A minibinder against bacterial ribosomal protein bL21

The target was bL21, a protein of the large subunit of the bacterial ribosome. The site lay in its N-terminal half, on a set of beta strands and their connecting loops, where nonpolar side chains were interspersed with polar and charged ones. All structures and outcomes described here were predicted by a model, and none was measured in an experiment.

Target sequence: MYAVVETGGKQYRVQEGDSLVVERLDAPADGEVALERVLLVADGETCKVGTPVVDGARVVARVEKHLRGPKVTVFTYKAKKNQHRKLGHRQELTRLRIEKIEG

Starting minibinder, 91 residues: GLRAKKRAARRAIRRLARKGEVLRAAMAPYMTRDGLVLTVLVAVREPENRPGEVNAYLFVFKPDGSSSIDHFPVAEAEASRFVDVLERAGQ

Co-folded model of the target and the binder:
Amino acid sequence: MYAVVETGGKQYRVQEGDSLVVERLDAPADGEVALERVLLVADGETCKVGTPVVDGARVVARVEKHLRGPKVTVFTYKAKKNQHRKLGHRQELTRLRIEKIEG
Amino acid sequence: GLRAKKRAARRAIRRLARKGEVLRAAMAPYMTRDGLVLTVLVAVREPENRPGEVNAYLFVFKPDGSSSIDHFPVAEAEASRFVDVLERAGQ
């Protein structure tokens, strides 16, 4: 059994017991979170495909920790003025343990 | 709007057809509180697939103009079931 979830504008194929890193979620460490944008659920020969989400489906996960990604350089570019800026940035992330796929 | 999302979906399918054999495709529009969403599912056999497997591509075109897109290998029969479900939703 697996699900495809969408969070932070990205898709993740998950099974119960998986660990994954997503865009920062607003929940405390060691707290529970539900990922409710479930795009697809597959369970053997049974399947559900959302339009865009599967009604009543959710993925329950536990927040293991919040972390920051490596520092990256971000450029901005304006084509009319041929301008750019160099900015340092670290992406805010959350590591999850997938506990249960409901639906 | 829907016409623009369908054009983007058709372009995406044509690009996939250059990469591999498009076996099945379906799309379904759905109106949400935030506006129109178009979900597209395409089953493609590509050279890297194992026998009996295909790639299922899932596109979600959102009202704000953004999209989420990914793909994963699945059994061909599984991809066909996904497409069947989405086709029924889009009728």

The starting binder met the target with four strands and its second helix. Binder Y30, T32 and V37 gathered around target P52. On the third strand, L58 lay against target Q11 and L39, and K62 paired with target E6. The fourth strand ran past target Q11 and R13, while the helix reached target Y2 and the stretch from L40 to V49. Each mutant was compared with the parent sequence, meaning the best design up to that point.

F72N, on the binder's fourth strand, sent computed binding sharply down. The phenylalanine had rested against target V4 and R13, and with asparagine the binder could no longer be placed reliably. A small polar amide was probably a poor substitute for a ring that could cover both a valine and the hydrocarbon stem of an arginine.

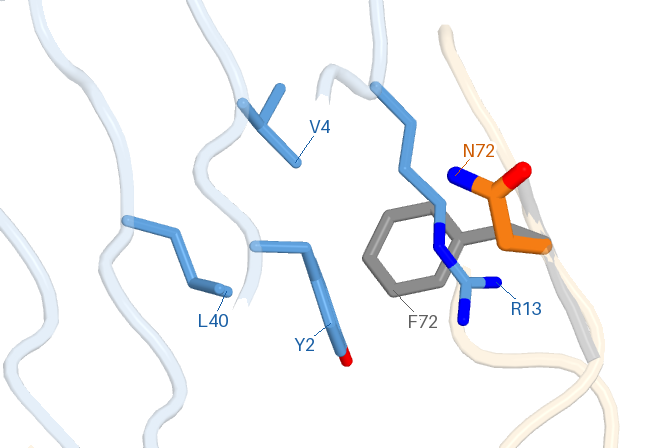
Binder F72N superposed on the parent pose near target Y2, V4, R13 and L40, with the old side chain in gray, the new one in orange and target residues in blue. These views use one predicted model apiece and draw its polar contacts as dashes; a bond that most other predictions lack is treated as absent in the text.

The triple mutant Y30L, L58K and E78G came out far behind in the prediction. In the parent sequence, Y30 on the first strand leaned on target T51 and P52, L58 contacted target Q11 and L39, and helix residue E78 hydrogen-bonded to target Y2. The mutant had no dependable binding geometry. A lysine charge beside target L39 was a plausible liability, but any of the three replacements could have contributed.

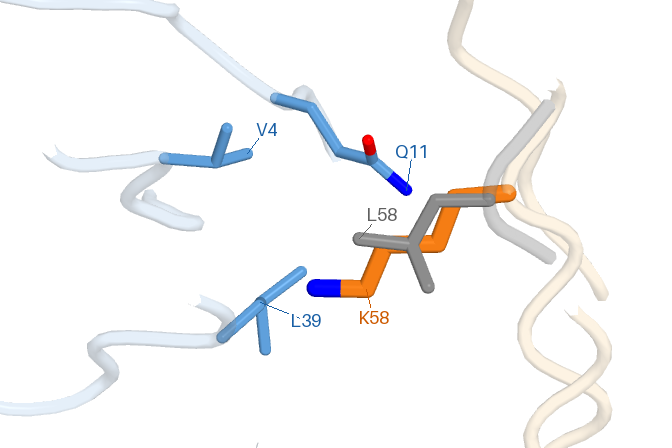
Binder L58K overlaid on the parent pose, with target V4, Q11 and L39.

I69D, on the fourth strand, was computed to be favorable. Isoleucine and aspartate alike only grazed target Q11. Elsewhere, binder L41 gained contact with target V49, and binder S68 lost its backbone hydrogen bond to target Q11. These shifts did not clearly explain the gain. The mutant became the parent sequence.

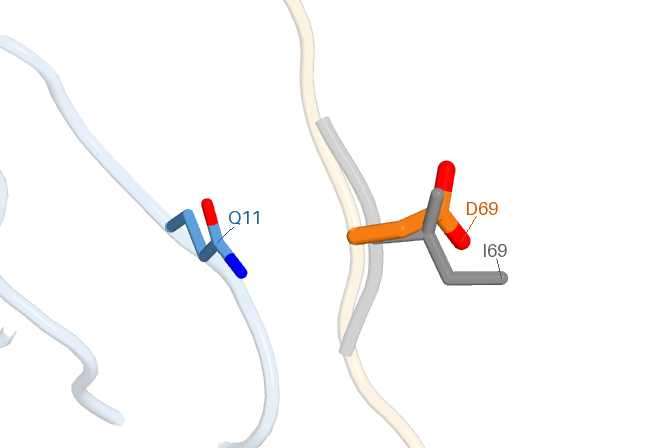
Binder I69D beside target Q11.

Together, V37W, V74D and R81H were expected to reduce affinity greatly. V37 on the second strand had touched target P52, V74 on the fourth had brushed target Y2, and R81 on the helix had hydrogen-bonded to the backbone of target E45. No trustworthy complex emerged for the mutant. Histidine may have been too short to reach that backbone, though its effect could not be separated from the other two.

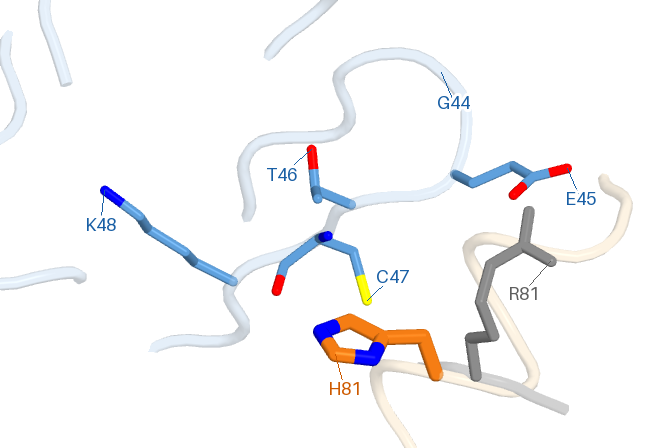
Binder R81H superposed on the parent pose, alongside target G44 through K48.

With S67N, computed binding was essentially unchanged. This fourth-strand serine had only skimmed target G9, and the asparagine found no lasting partner, as suited a position at the rim of the interface. Binder S68 recovered its backbone hydrogen bond to target Q11 without evident benefit, and the parent sequence was kept.

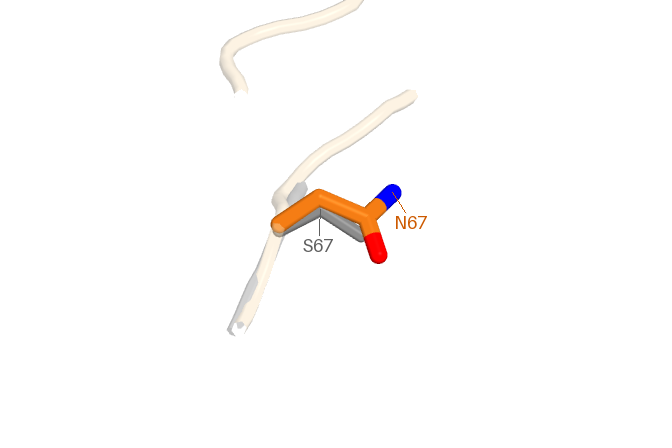
Binder S67N, with no target residue near enough to be drawn.

F72S was computed to be strongly unfavorable. In this parent sequence the ring lay across target Y2, V4 and R13, whereas the serine mutant could not be positioned with confidence. Serine and asparagine thus behaved alike, which suggested that this patch needed a broad nonpolar surface from the binder.

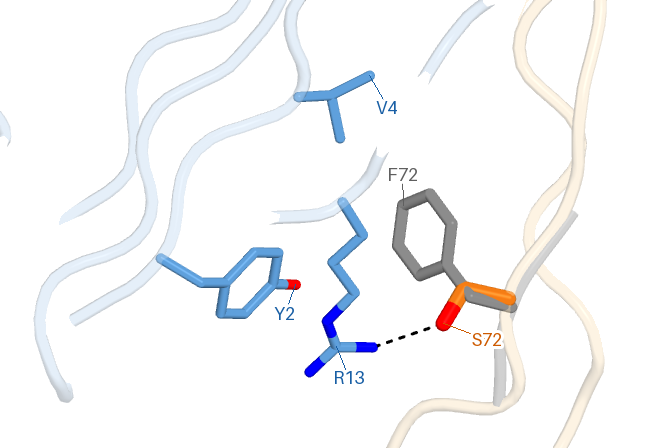
Binder F72S with target Y2, V4 and R13.

At the neighboring position, P73W lowered computed binding steeply. The backbone hydrogen bond from this residue to target R13 survived, although binder L41 lost its contact with target V49. Proline restricts the backbone, so it may have held this part of the fourth strand in a useful shape that tryptophan did not maintain.

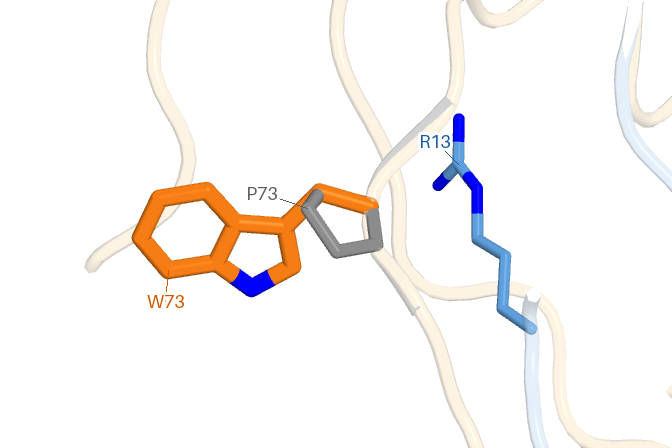
Binder P73W next to target R13.

A mutant combining V37W, V60F and A89N also fell far behind in the prediction. W37 still met target P52, and F60 on the third strand kept the valine's contact with target L39 while extending to P52. On the helix, A89 had grazed target T51, and N89 grazed both T51 and V49. Binder V85 gained target C47, but binder L41 left target V49, and hydrogen bonds disappeared between binder S68 and target Q11 and between binder R81 and the target E45 backbone. Two large rings near one proline may have wedged the surfaces out of register, though no single replacement could be blamed.

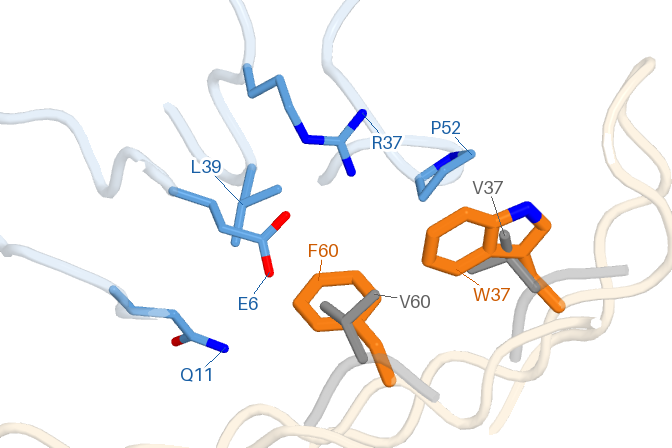
Binder V60F and V37W among target E6, Q11, R37, L39 and P52.

R81A was expected to reduce affinity. The arginine had stretched from the helix to lie along target E45 and donate a hydrogen bond to its backbone, while alanine made only faint contact with target C47. The likely cost was the loss of that tether to the target loop.

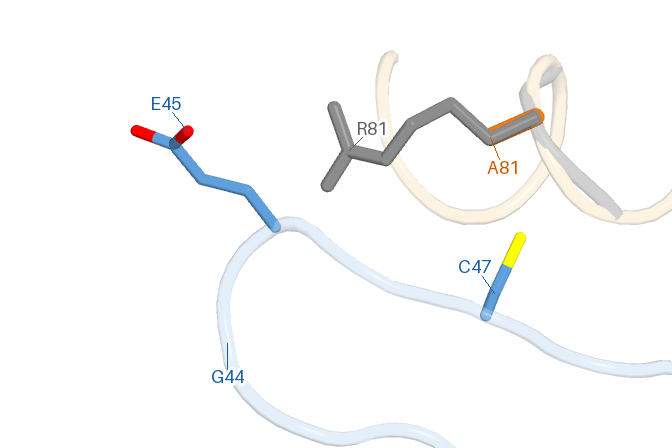
Binder R81A facing target G44, E45 and C47.

Computed binding dropped a long way with V60T. Valine had sat against target L39, but threonine made only marginal contact with L39 and Q11. Because the two side chains are almost the same size and shape, the result pointed to polarity: a hydroxyl in place of a methyl would have to shed water beside a leucine that offers no hydrogen bond in return.

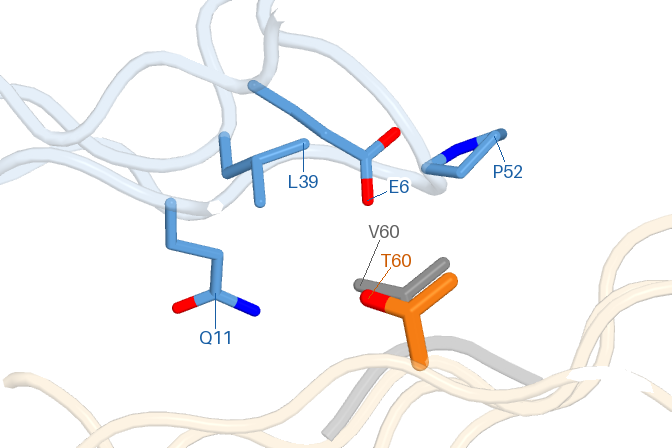
Binder V60T with target E6, Q11, L39 and P52.

K62R, on the third strand, came out behind in the prediction. Both lysine and arginine formed a salt bridge with target E6, so the contacts did not account for the difference. Conserving the charge was not enough, perhaps because the broader guanidinium group fitted less comfortably.

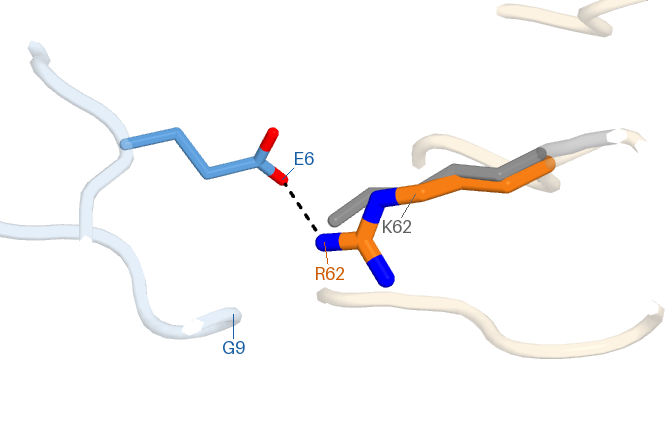
Binder K62R near target E6 and G9.

The replacement P73D was computed to be unfavorable. Like tryptophan, aspartate retained the backbone hydrogen bond to target R13, though its penalty was smaller. That two such different residues both trailed proline supported the idea that backbone shape mattered here, something the contacts alone could not establish.

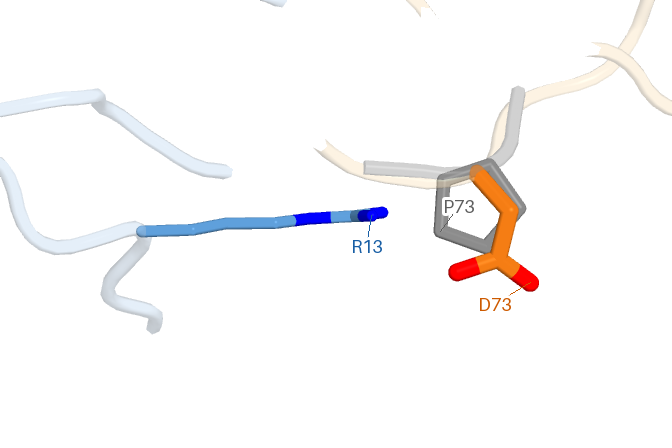
Binder P73D beside target R13.

E78P, in the second helix, was expected to reduce affinity severely. The glutamate had both rested against target Y2 and hydrogen-bonded to it, and the mutant yielded no reliable arrangement of the two chains. Proline could not supply that side-chain bond and may also have distorted the helix. The earlier glycine at this position had come with other replacements, so it did not distinguish these explanations.

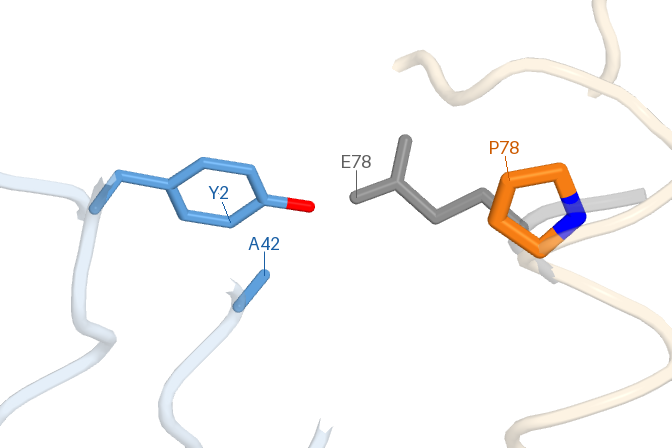
Binder E78P overlaid on the parent pose, with target Y2 and A42.

Computed binding went up when D34E, V37Y and A56L were made together. Loop residue 34 had no persistent target contact before or after, Y37 took over the valine's contact with target P52, and L56 on the third strand just reached target L40, which alanine had not. Nearby, binder L58 gained target L40, binder R81 gained target C47 and binder F82 gained target V41, while binder L86 lost target V49. The pattern suggested a snugger fit over the nonpolar center of the site, without showing which replacement was responsible. All three were carried into the new parent sequence.

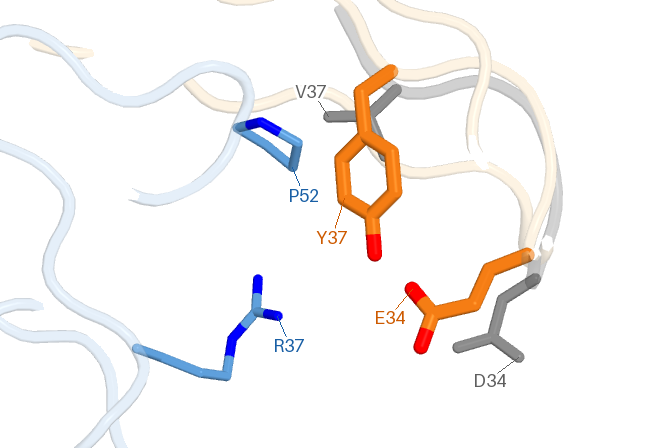
Binder V37Y and D34E, with target R37 and P52.

R81Y finished well behind that parent sequence in the prediction, a large loss. Tyrosine preserved the contact with target C47 but gave up both the contact with target E45 and the hydrogen bond to its backbone. Taken with the alanine mutant, this implied that bulk alone was insufficient and that arginine's long, flexible hydrogen-bond donor suited the loop.

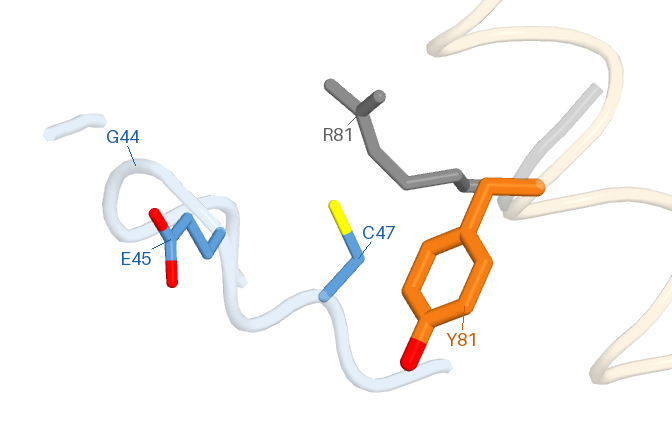
Binder R81Y opposite target G44, E45 and C47.

D70I, on the fourth strand, was expected to enhance affinity. Aspartate had contacted only target Q11, whereas isoleucine lay along Q11, Y12 and R13. Binder S68 also settled against target Q11, and binder F72 against target Y2. Backbone hydrogen bonds from binder L58 to target Q11 and from binder P73 to target R13 were lost, apparently outweighed by the wider contact. Isoleucine favors strands and can cover the nonpolar portions of polar side chains, which may explain its advantage here. It was retained in the parent sequence.

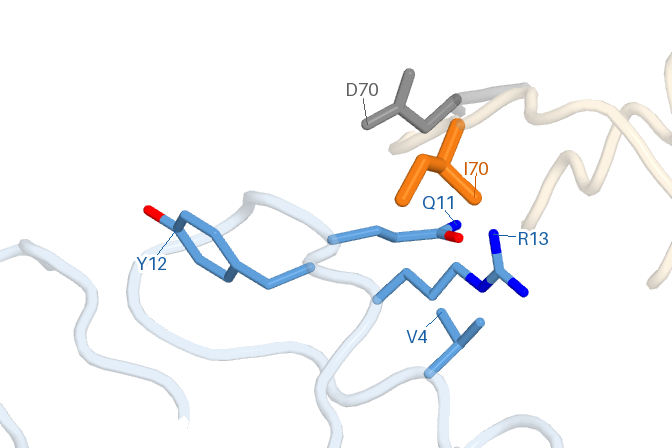
Binder D70I with target V4, Q11, Y12 and R13.

T39Q, on the second strand, came out level in the prediction. Threonine had lightly touched target V49, G50 and P52, while glutamine lay against P52 and hydrogen-bonded to its backbone. The new bond may have merely repaid the cost of desolvating and ordering a longer side chain. The replacement was not kept.

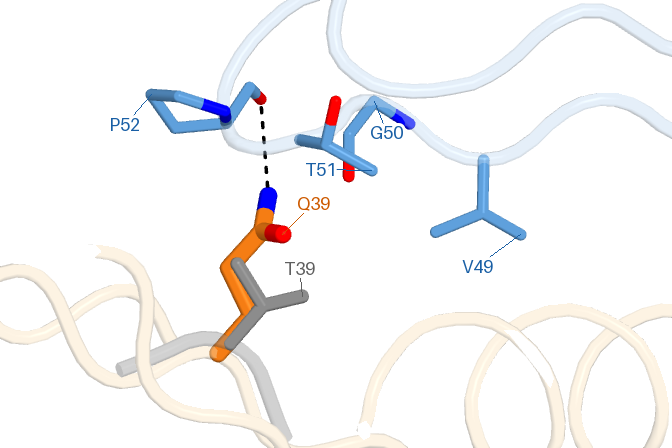
Binder T39Q beside target V49, G50, T51 and P52.

The best design overall therefore carried D34E, V37Y, A56L, I69D and D70I. It came out far ahead of the starting binder in the prediction, and its interface was modelled with confidence.

Final sequence: GLRAKKRAARRAIRRLARKGEVLRAAMAPYMTREGLYLTVLVAVREPENRPGEVNLYLFVFKPDGSSSDIHFPVAEAEASRFVDVLERAGQ

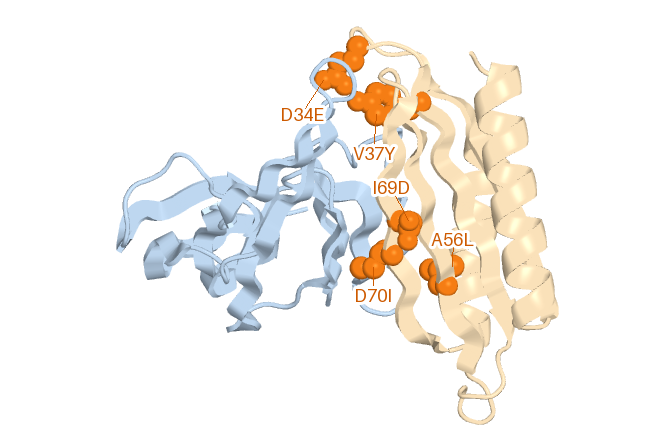
The whole final complex, with the target in pale blue, the binder in pale orange and the side chains that differ from the start as orange spheres.

The predictions favored a binder that laid nonpolar side chains along the target's strands. The clearest cases were phenylalanine at binder position 72 over target Y2, V4 and R13, isoleucine at 70 along target Q11 to R13, and valine at 60 against target L39. In the final model, binder L41, L58, F82 and V85 also covered the target's nonpolar patch between L39 and V49, and binder Y30, T32 and Y37 surrounded target P52, although none of those positions was tested alone.

Around that center, the predictions preferred particular polar residues on the binder: lysine at 62 for target E6, glutamate at 78 for target Y2, and arginine at 81 for the backbone of target E45. They also preferred proline at 73 and aspartate at 69, for reasons the contacts left open. They argued against small polar residues at 72, threonine at 60, proline at 78, and alanine or tyrosine at 81, and more tentatively against large rings at 37 and 60 together. An added hydrogen bond did not by itself raise computed binding, whereas broader nonpolar coverage along the fourth strand was favored even at the expense of existing hydrogen bonds.